Designing a minibinder against a Methylophaga thioesterase domain protein

The binder covered a stretch of β-sheet, its exposed edge and a neighbouring helix on the target, a putative thioesterase domain-containing protein from an unclassified Methylophaga. The 78-residue minibinder paired its first strand with that edge, laid its first helix across the sheet and brought its second strand up to the target's helix.

Target sequence: MNLEHELAYIQQHIPITANLGVEIKSFDGNEIIITAPLEENKNLHGTAFGGSQAAIGILTGWALIYLKLKQLGIANDLVIQKSEYDFKKPVTADFTYTCAFPSTEILEAFIQTLKEKGKSRISITAEVESEKGICGVHQGLYVVFLKEK

Starting binder: SEEEEREVRRRAMENIKTAIKMVEEIEEEDDPVVVAIPVRSENPGEPGAPSITVGVVGTKAEAIAKLKARLAELEALE

Modelled complex:
Amino acid sequence: MNLEHELAYIQQHIPITANLGVEIKSFDGNEIIITAPLEENKNLHGTAFGGSQAAIGILTGWALIYLKLKQLGIANDLVIQKSEYDFKKPVTADFTYTCAFPSTEILEAFIQTLKEKGKSRISITAEVESEKGICGVHQGLYVVFLKEK
Amino acid sequence: SEEEEREVRRRAMENIKTAIKMVEEIEEEDDPVVVAIPVRSENPGEPGAPSITVGVVGTKAEAIAKLKARLAELEALE
């Protein structure tokens, strides 16, 4: 999987994601790490804008699911139903989002449920780090619909 | 360290509580629900770095019950 190519595709089809300046640092089929620049996401105080932090949180959980289902060749529709962002500390430097499927067993169960029921809901927690440690937490409730080929 | 373990546990407990609230708000009682809450130390590359990984699958009611059980297990370690 070419992550730069995948990010370019996402940015082409979801244009606001290009303005966030993010990069997919890694995706190993289980965990995704997304980095975000402070510079493109400053608020009036010179720290990270809350809207950017929440938007990148949504994107990170979405991308974990999107890239996994693409890797498995599973045609789907993926939307978010609920998003919560807890702002823990002001973000004063570039910042990094991490989320993952918790185990092979849970990932396999998610895929099996999607295939059997045609629909599954998945809540993804992404913790956010910057130079002073954990600075935020995103929790998103995503809904996946299986598509026919 | 014990300090890192307590911090990871504290964040996991907090994240579980938020996930319970979020799942409780799902209106579709029988839809399948998966919850994924990975929590790592702030120094994850170090040998022995603690982590807590929470994952559940079930209906809304089953997922909430499993999350509450996991929360109780972590609370007992305080």
């Amino acid at each position: 999987m070419n992550l730069e190519h995948e990010l370019a595709y996402i940015q082409q089809h979801i244009p606001i994601t290009a303005n966030l300046g993010v990069e997919i640092k890694s995706f190993d089929g289980n965990e995704i790490i997304i980095t975000a620049p402070l510079e493109e996401n400053k608020n009036l105080h010179g720290t990270a804008f809350g809207g950017s932090q929440a938007a990148i949180g949504i994107l990170t959980g979405w991308a974990l699911i999107y890239l996994k289902l693409k890797q498995l060749g599973i045609a789907n529709d993926l939307v978010i139903q609920k998003s919560e962002y807890d702002f823990k500390k002001p973000v004063t430097a570039d910042f990094t989002y991490t989320c993952a499927f918790p185990s092979t067993e849970i990932l396999e169960a998610f895929i099996q449920t999607l295939k059997e029921k045609g629909k599954s809901r998945i809540s993804i927690t992404a913790e956010v780090e910057s130079e002073k440690g954990i600075c935020g937490v995103h929790q998103g409730l995503y809904v996946v619909f299986l598509k026919e080929k | 360290s014990e300090e890192e373990e307590r911090e990871v546990r504290r964040r996991a407990m907090e994240n579980i509580k938020t996930a319970i609230k979020m799942v409780e708000e799902i209106e579709e009682e029988d839809d399948p629900v998966v919850v994924a809450i990975p929590v790592r130390s702030e120094n994850p590359g170090e040998p022995g770095a603690p982590s807590i990984t929470v994952g559940v699958v079930g209906t809304k009611a089953e997922a909430i019950a499993k999350l509450k059980a996991r929360l109780a297990e972590l609370e007992a370690l305080e």

All interfaces were computer models, and every effect on binding was predicted from them rather than measured. Each round mutated the template, meaning the best binder found up to that point.

1. K21E changed a helix residue with no stable target contact, and I26V shortened a loop residue lying against target R121 and L141. The pair was predicted to be tolerated, and the template stayed. V26 kept only R121, and E21 sat near the like-charged target E84, apparently at little cost.

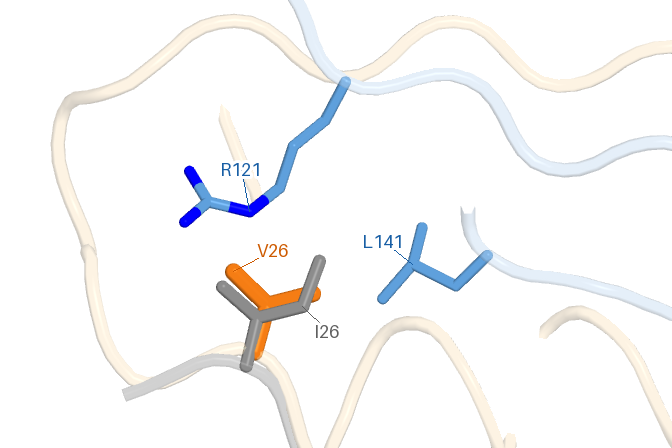
I26V beside target R121 and L141, with the old side chain gray, the new one orange and target residues blue. Here and below, any dashes link polar atoms that lie close in one sampled model; the text goes by what most predictions agree on, which may be fewer bonds.

2. A36H and R40D altered the first strand, where A36 touched target P102 and made backbone hydrogen bonds to S123 and T125, while R40 formed a salt bridge with target E31. Predicted affinity fell sharply. H36 added contacts with target A100 and F101, but D40 lost the bridge. An acid near target E31 and E127, or a confined histidine, may have been costly.

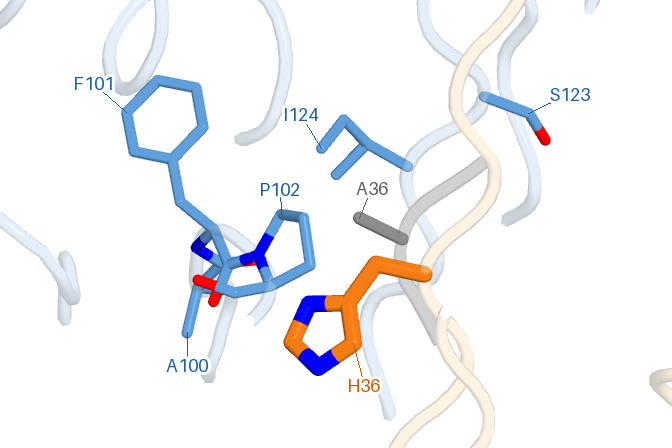
A36H among target A100, F101, P102, S123 and I124.

3. V34T changed a first-strand residue resting on target F110 and I122, and T53E a second-strand residue against target P102. Together they were predicted to boost binding, and both entered the template. Each kept its contacts, including the backbone pairing of position 34 with target R121 and S123, and binder A19 gained a backbone hydrogen bond to target Q139. These small shifts did not clearly explain the gain.

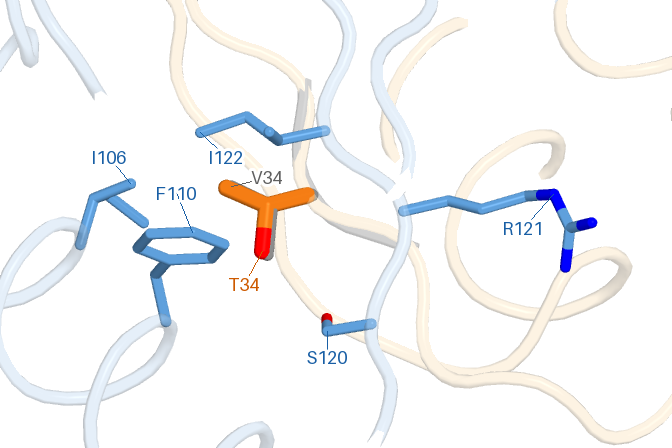
V34T with target I106, F110, R121 and I122.

4. D31S replaced a loop acid that bridged to target K119 and R121, and V54A trimmed a second-strand residue that grazed target P102. This was predicted to be severely damaging. S31 held only a hydrogen bond to R121, and A54 had no lasting target contact. Weaker loop anchoring or poorer support for the binder's strand could have been responsible.

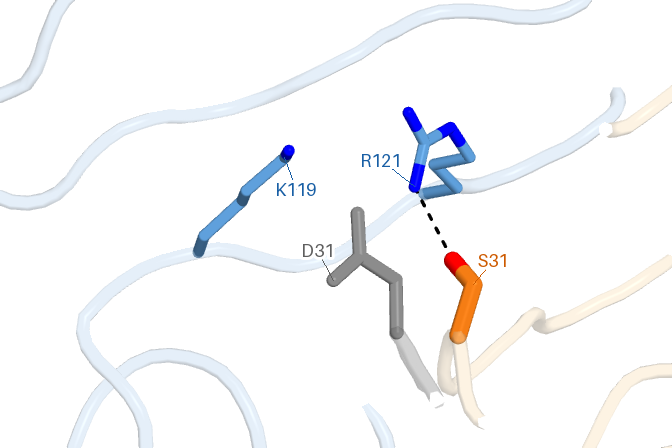
D31S next to target K119 and R121.

5. T34H and V35L enlarged adjacent strand residues, the first touching target F110 and I122 and the second target S123. The result was a much poorer predicted binder. H34 also reached target A109 and T113 and L35 kept S123, but binder N15 and I26 each lost a contact. The added bulk may have disturbed how the binder sat.

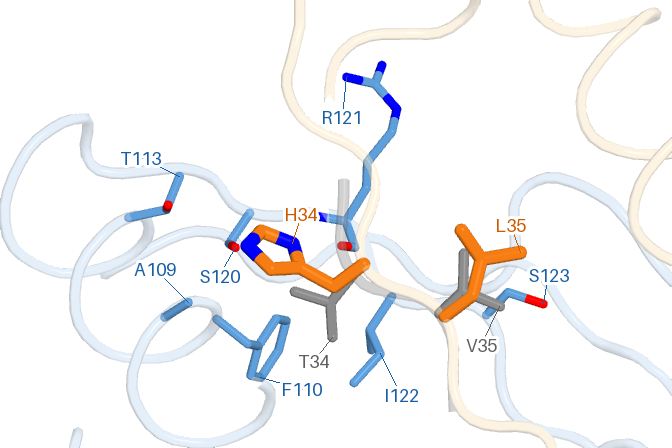
T34H and V35L with target A109, F110, T113, I122 and S123.

6. D31Y and R40N removed the charges that paired with target K119 and R121 and with target E31, respectively. The mutations were predicted to be harmless but were not kept. Y31 lay against target T113, K117 and K119 and hydrogen-bonded to the K119 backbone, while N40 made only glancing contacts. The tyrosine's packing perhaps offset the lost salt bridges.

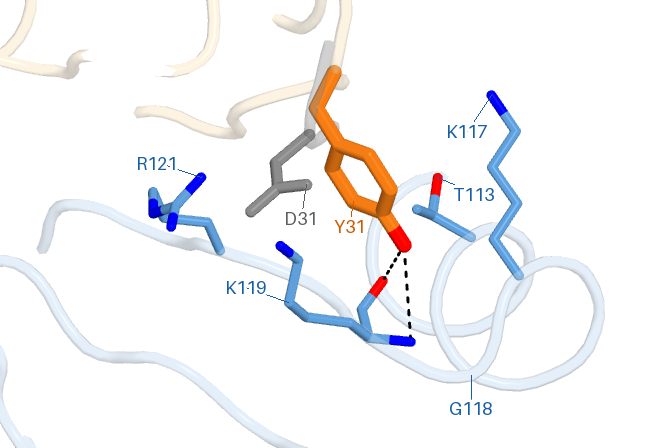
D31Y beside target T113, K117, K119 and R121.

7. N15D changed a helix residue that touched target T125 and hydrogen-bonded to E127 and Q139, and E53P changed the residue on target P102. Predicted affinity fell. D15 lost T125 and faced E127 with a like charge, while P53 still met P102. Both repulsion and proline's poor fit in a strand were plausible causes.

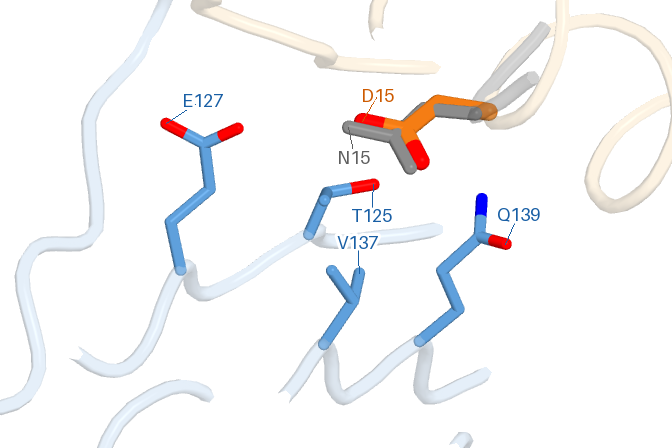
N15D with target T125, E127, V137 and Q139.

8. E42F replaced a loop acid that sat near target E129 and hydrogen-bonded to the I134 backbone, and E53K reversed the charge beside target P102. Predicted binding was about level, so the template stood. F42 touched target G133 instead, and K53 kept P102, suggesting that position 53 did not require a negative charge.

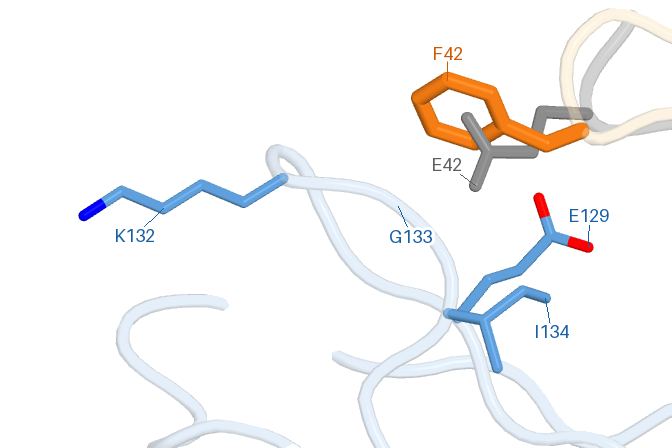
E42F near target E129, K132, G133 and I134.

9. V39H and V54F replaced strand valines, one against target E127 and the other just reaching target P102. They were predicted to diminish binding. Neither ring made more than a marginal contact, and binder N15 and M22 lost target T125 and L141, respectively. Valine may have suited these strands better.

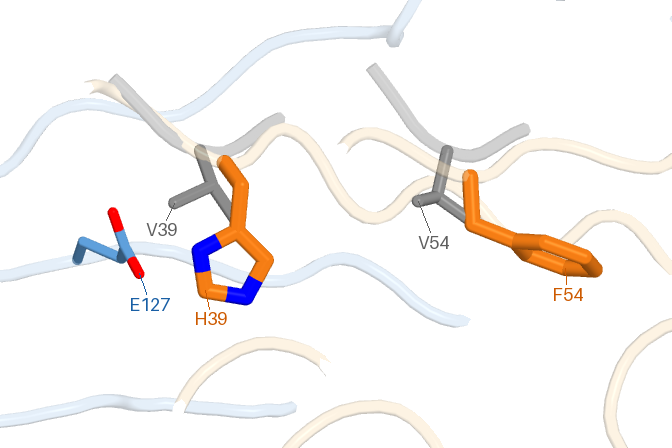
V39H and V54F, shown with target E127.

10. R11N and E25D shortened helix residues: R11 bridged to target E127 and touched I134, while E25 lay along target K82 and paired with its charge. The combination was predicted to be harmful. N11 lost both partners, and D25 kept the salt bridge without the packing. Reduced reach probably loosened the helix's hold.

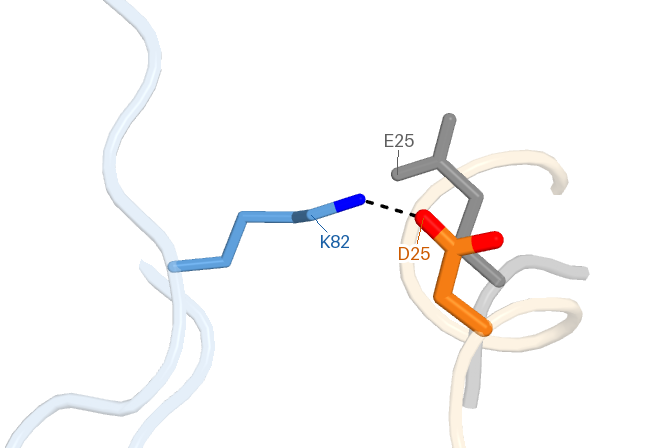
E25D beside target K82.

11. E53S and G55A altered the second strand, where E53 rested on target P102 and G55 skimmed P102 and I106. This gave a poorer predicted binder. A55 settled against both target residues, while S53 hardly reached P102. Position 53 may have needed a longer side chain, or the new methyl may have crowded the interface.

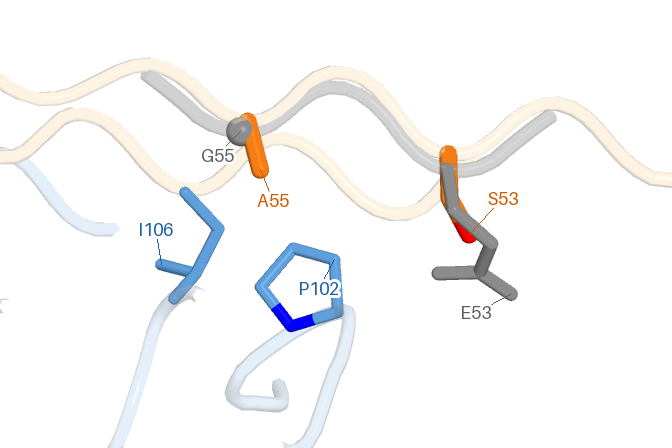
G55A and E53S with target P102 and I106.

12. A36L and I37D changed first-strand residues touching target P102 and T125, respectively. They were predicted to be tolerated and were not carried forward. L36 reached target F101, I122 and I124, and D37 hydrogen-bonded to T125. Binder E53 and V57 lost target P102 and I106, however, possibly cancelling those gains.

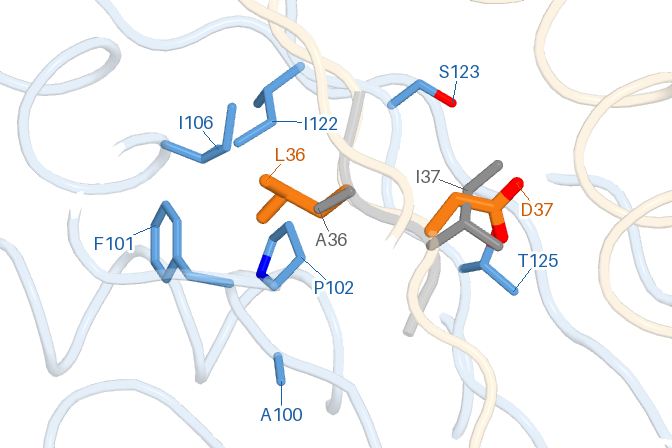
A36L and I37D among target F101, P102, I106, I122 and T125.

13. E25R and R40L replaced the salt-bridge partners of target K82 and E31, respectively. Predicted affinity dropped. R25 switched to target E84, and L40 only brushed target E127. The new ion pair apparently did not make up for those given away.

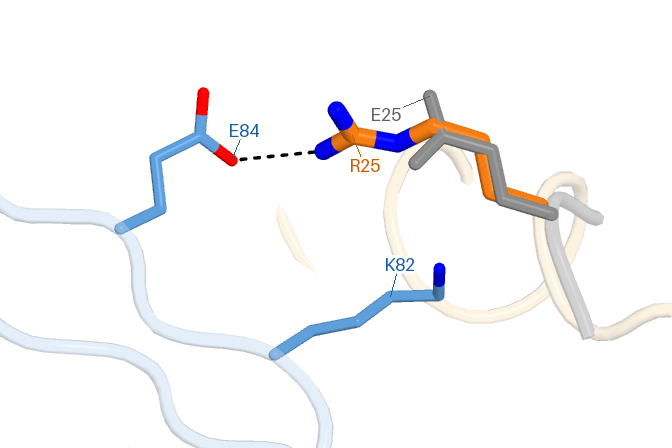
E25R with target K82 and E84.

14. E25D shortened the partner of target K82, and V33R changed a strand residue in faint contact with target R121. Predicted binding was greatly diminished. D25 retained its contacts and R33 gained none, while binder P32 lost its backbone hydrogen bond to R121. That bond had also disappeared in rounds 1 and 6 without penalty, so a positive charge near R121, or the shorter acid, seemed a likelier cause.

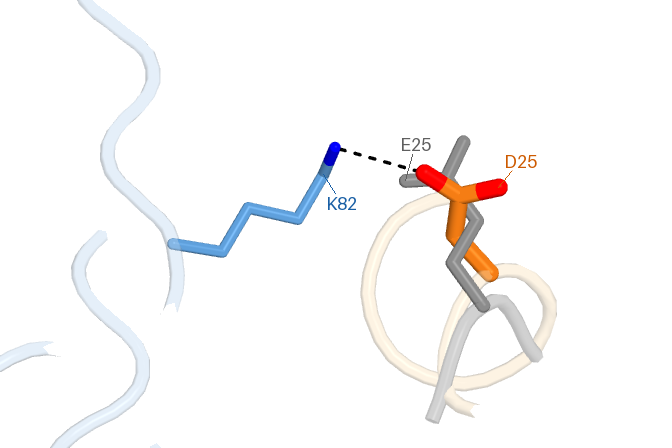
E25D next to target K82.

15. N15R lengthened the helix residue contacting target T125, E127 and Q139, and T34S removed a methyl beside target F110 and I122. The pair was predicted to be very harmful. S34 kept its contacts and R15 bridged to E127, while binder R40 left target E31 for E127 and E129, and binder M22 lost target L141. This rearrangement, or the loss of strand-favoring β-branching at position 34, may have outweighed the new salt bridges.

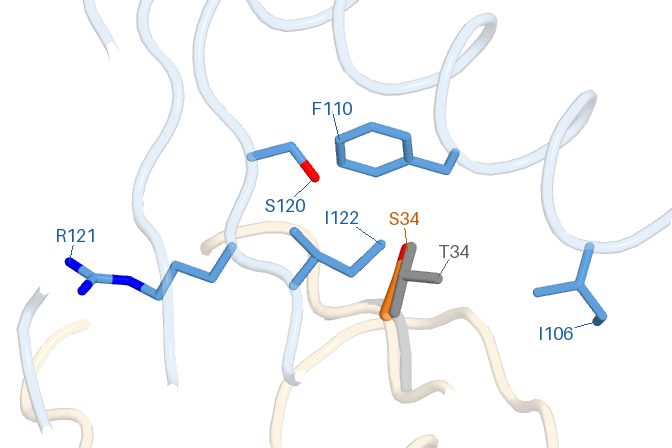
T34S with target I106, F110, R121 and I122.

16. T18S trimmed a helix residue lying on target Q139, and P44G replaced a loop proline with no persistent target contact. The mutations were predicted to be advantageous, and both were kept. S18 only grazed Q139, as G44 did target E129. The contacts left the gain unexplained, although a more flexible loop might have helped.

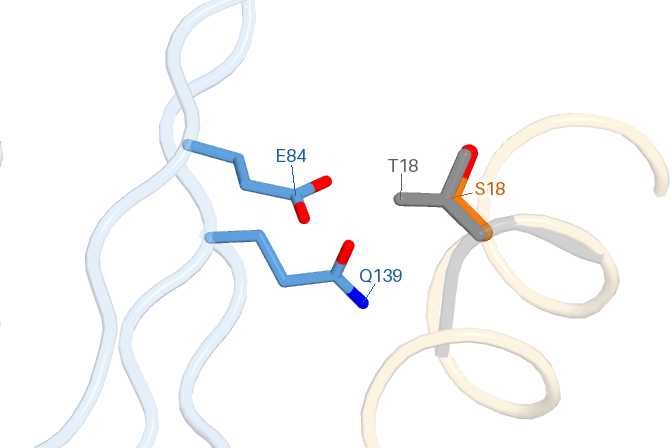
T18S near target E84 and Q139.

The best design came from round 16 and carried T18S, V34T, P44G and T53E. It was a better predicted binder than the start, and its interface was modelled with confidence.

Final binder: SEEEEREVRRRAMENIKSAIKMVEEIEEEDDPVTVAIPVRSENGGEPGAPSIEVGVVGTKAEAIAKLKARLAELEALE

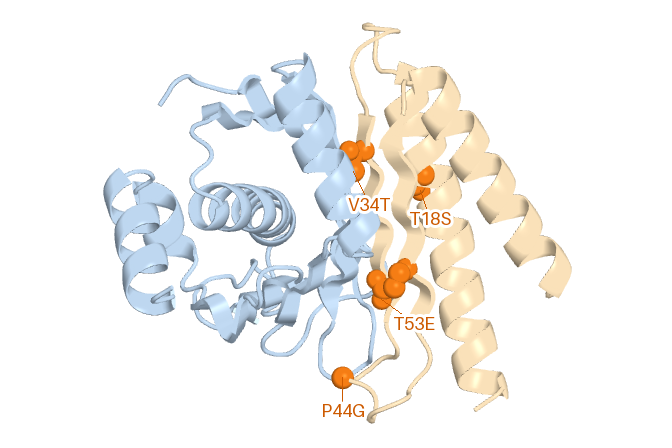
The whole final complex, with the target pale blue, the binder pale orange and side chains that differ from the start as orange spheres.

Because mutations came in pairs, preferences at single positions remained inferences. The predictions favored a binder whose backbone at P32, T34 and A36 paired with the target's edge at R121, S123 and T125. Binder position 34 did best with a small β-branched side chain against target F110 and I122, while position 36 accepted alanine or leucine. Binder M22 and I26 supplied nonpolar cover for target L141, as V57 did for target I106 and A109. Long side chains, glutamate or lysine, suited position 53 beside target P102.

Around this core, the predictions favored complementary polar groups: binder R11 and a neutral N15 at target E127, binder E25 at target K82, and binder R40 at target E31. Binder position 31 suited an aspartate facing target K119 and R121, although tyrosine was tolerated alongside R40N. The predictions disfavored designs with a charge at binder position 15, histidine at 34, 36 or 39, serine at 31 or 34, or replacements for the strand valines at 33, 35, 39 and 54, even when those designs made new contacts.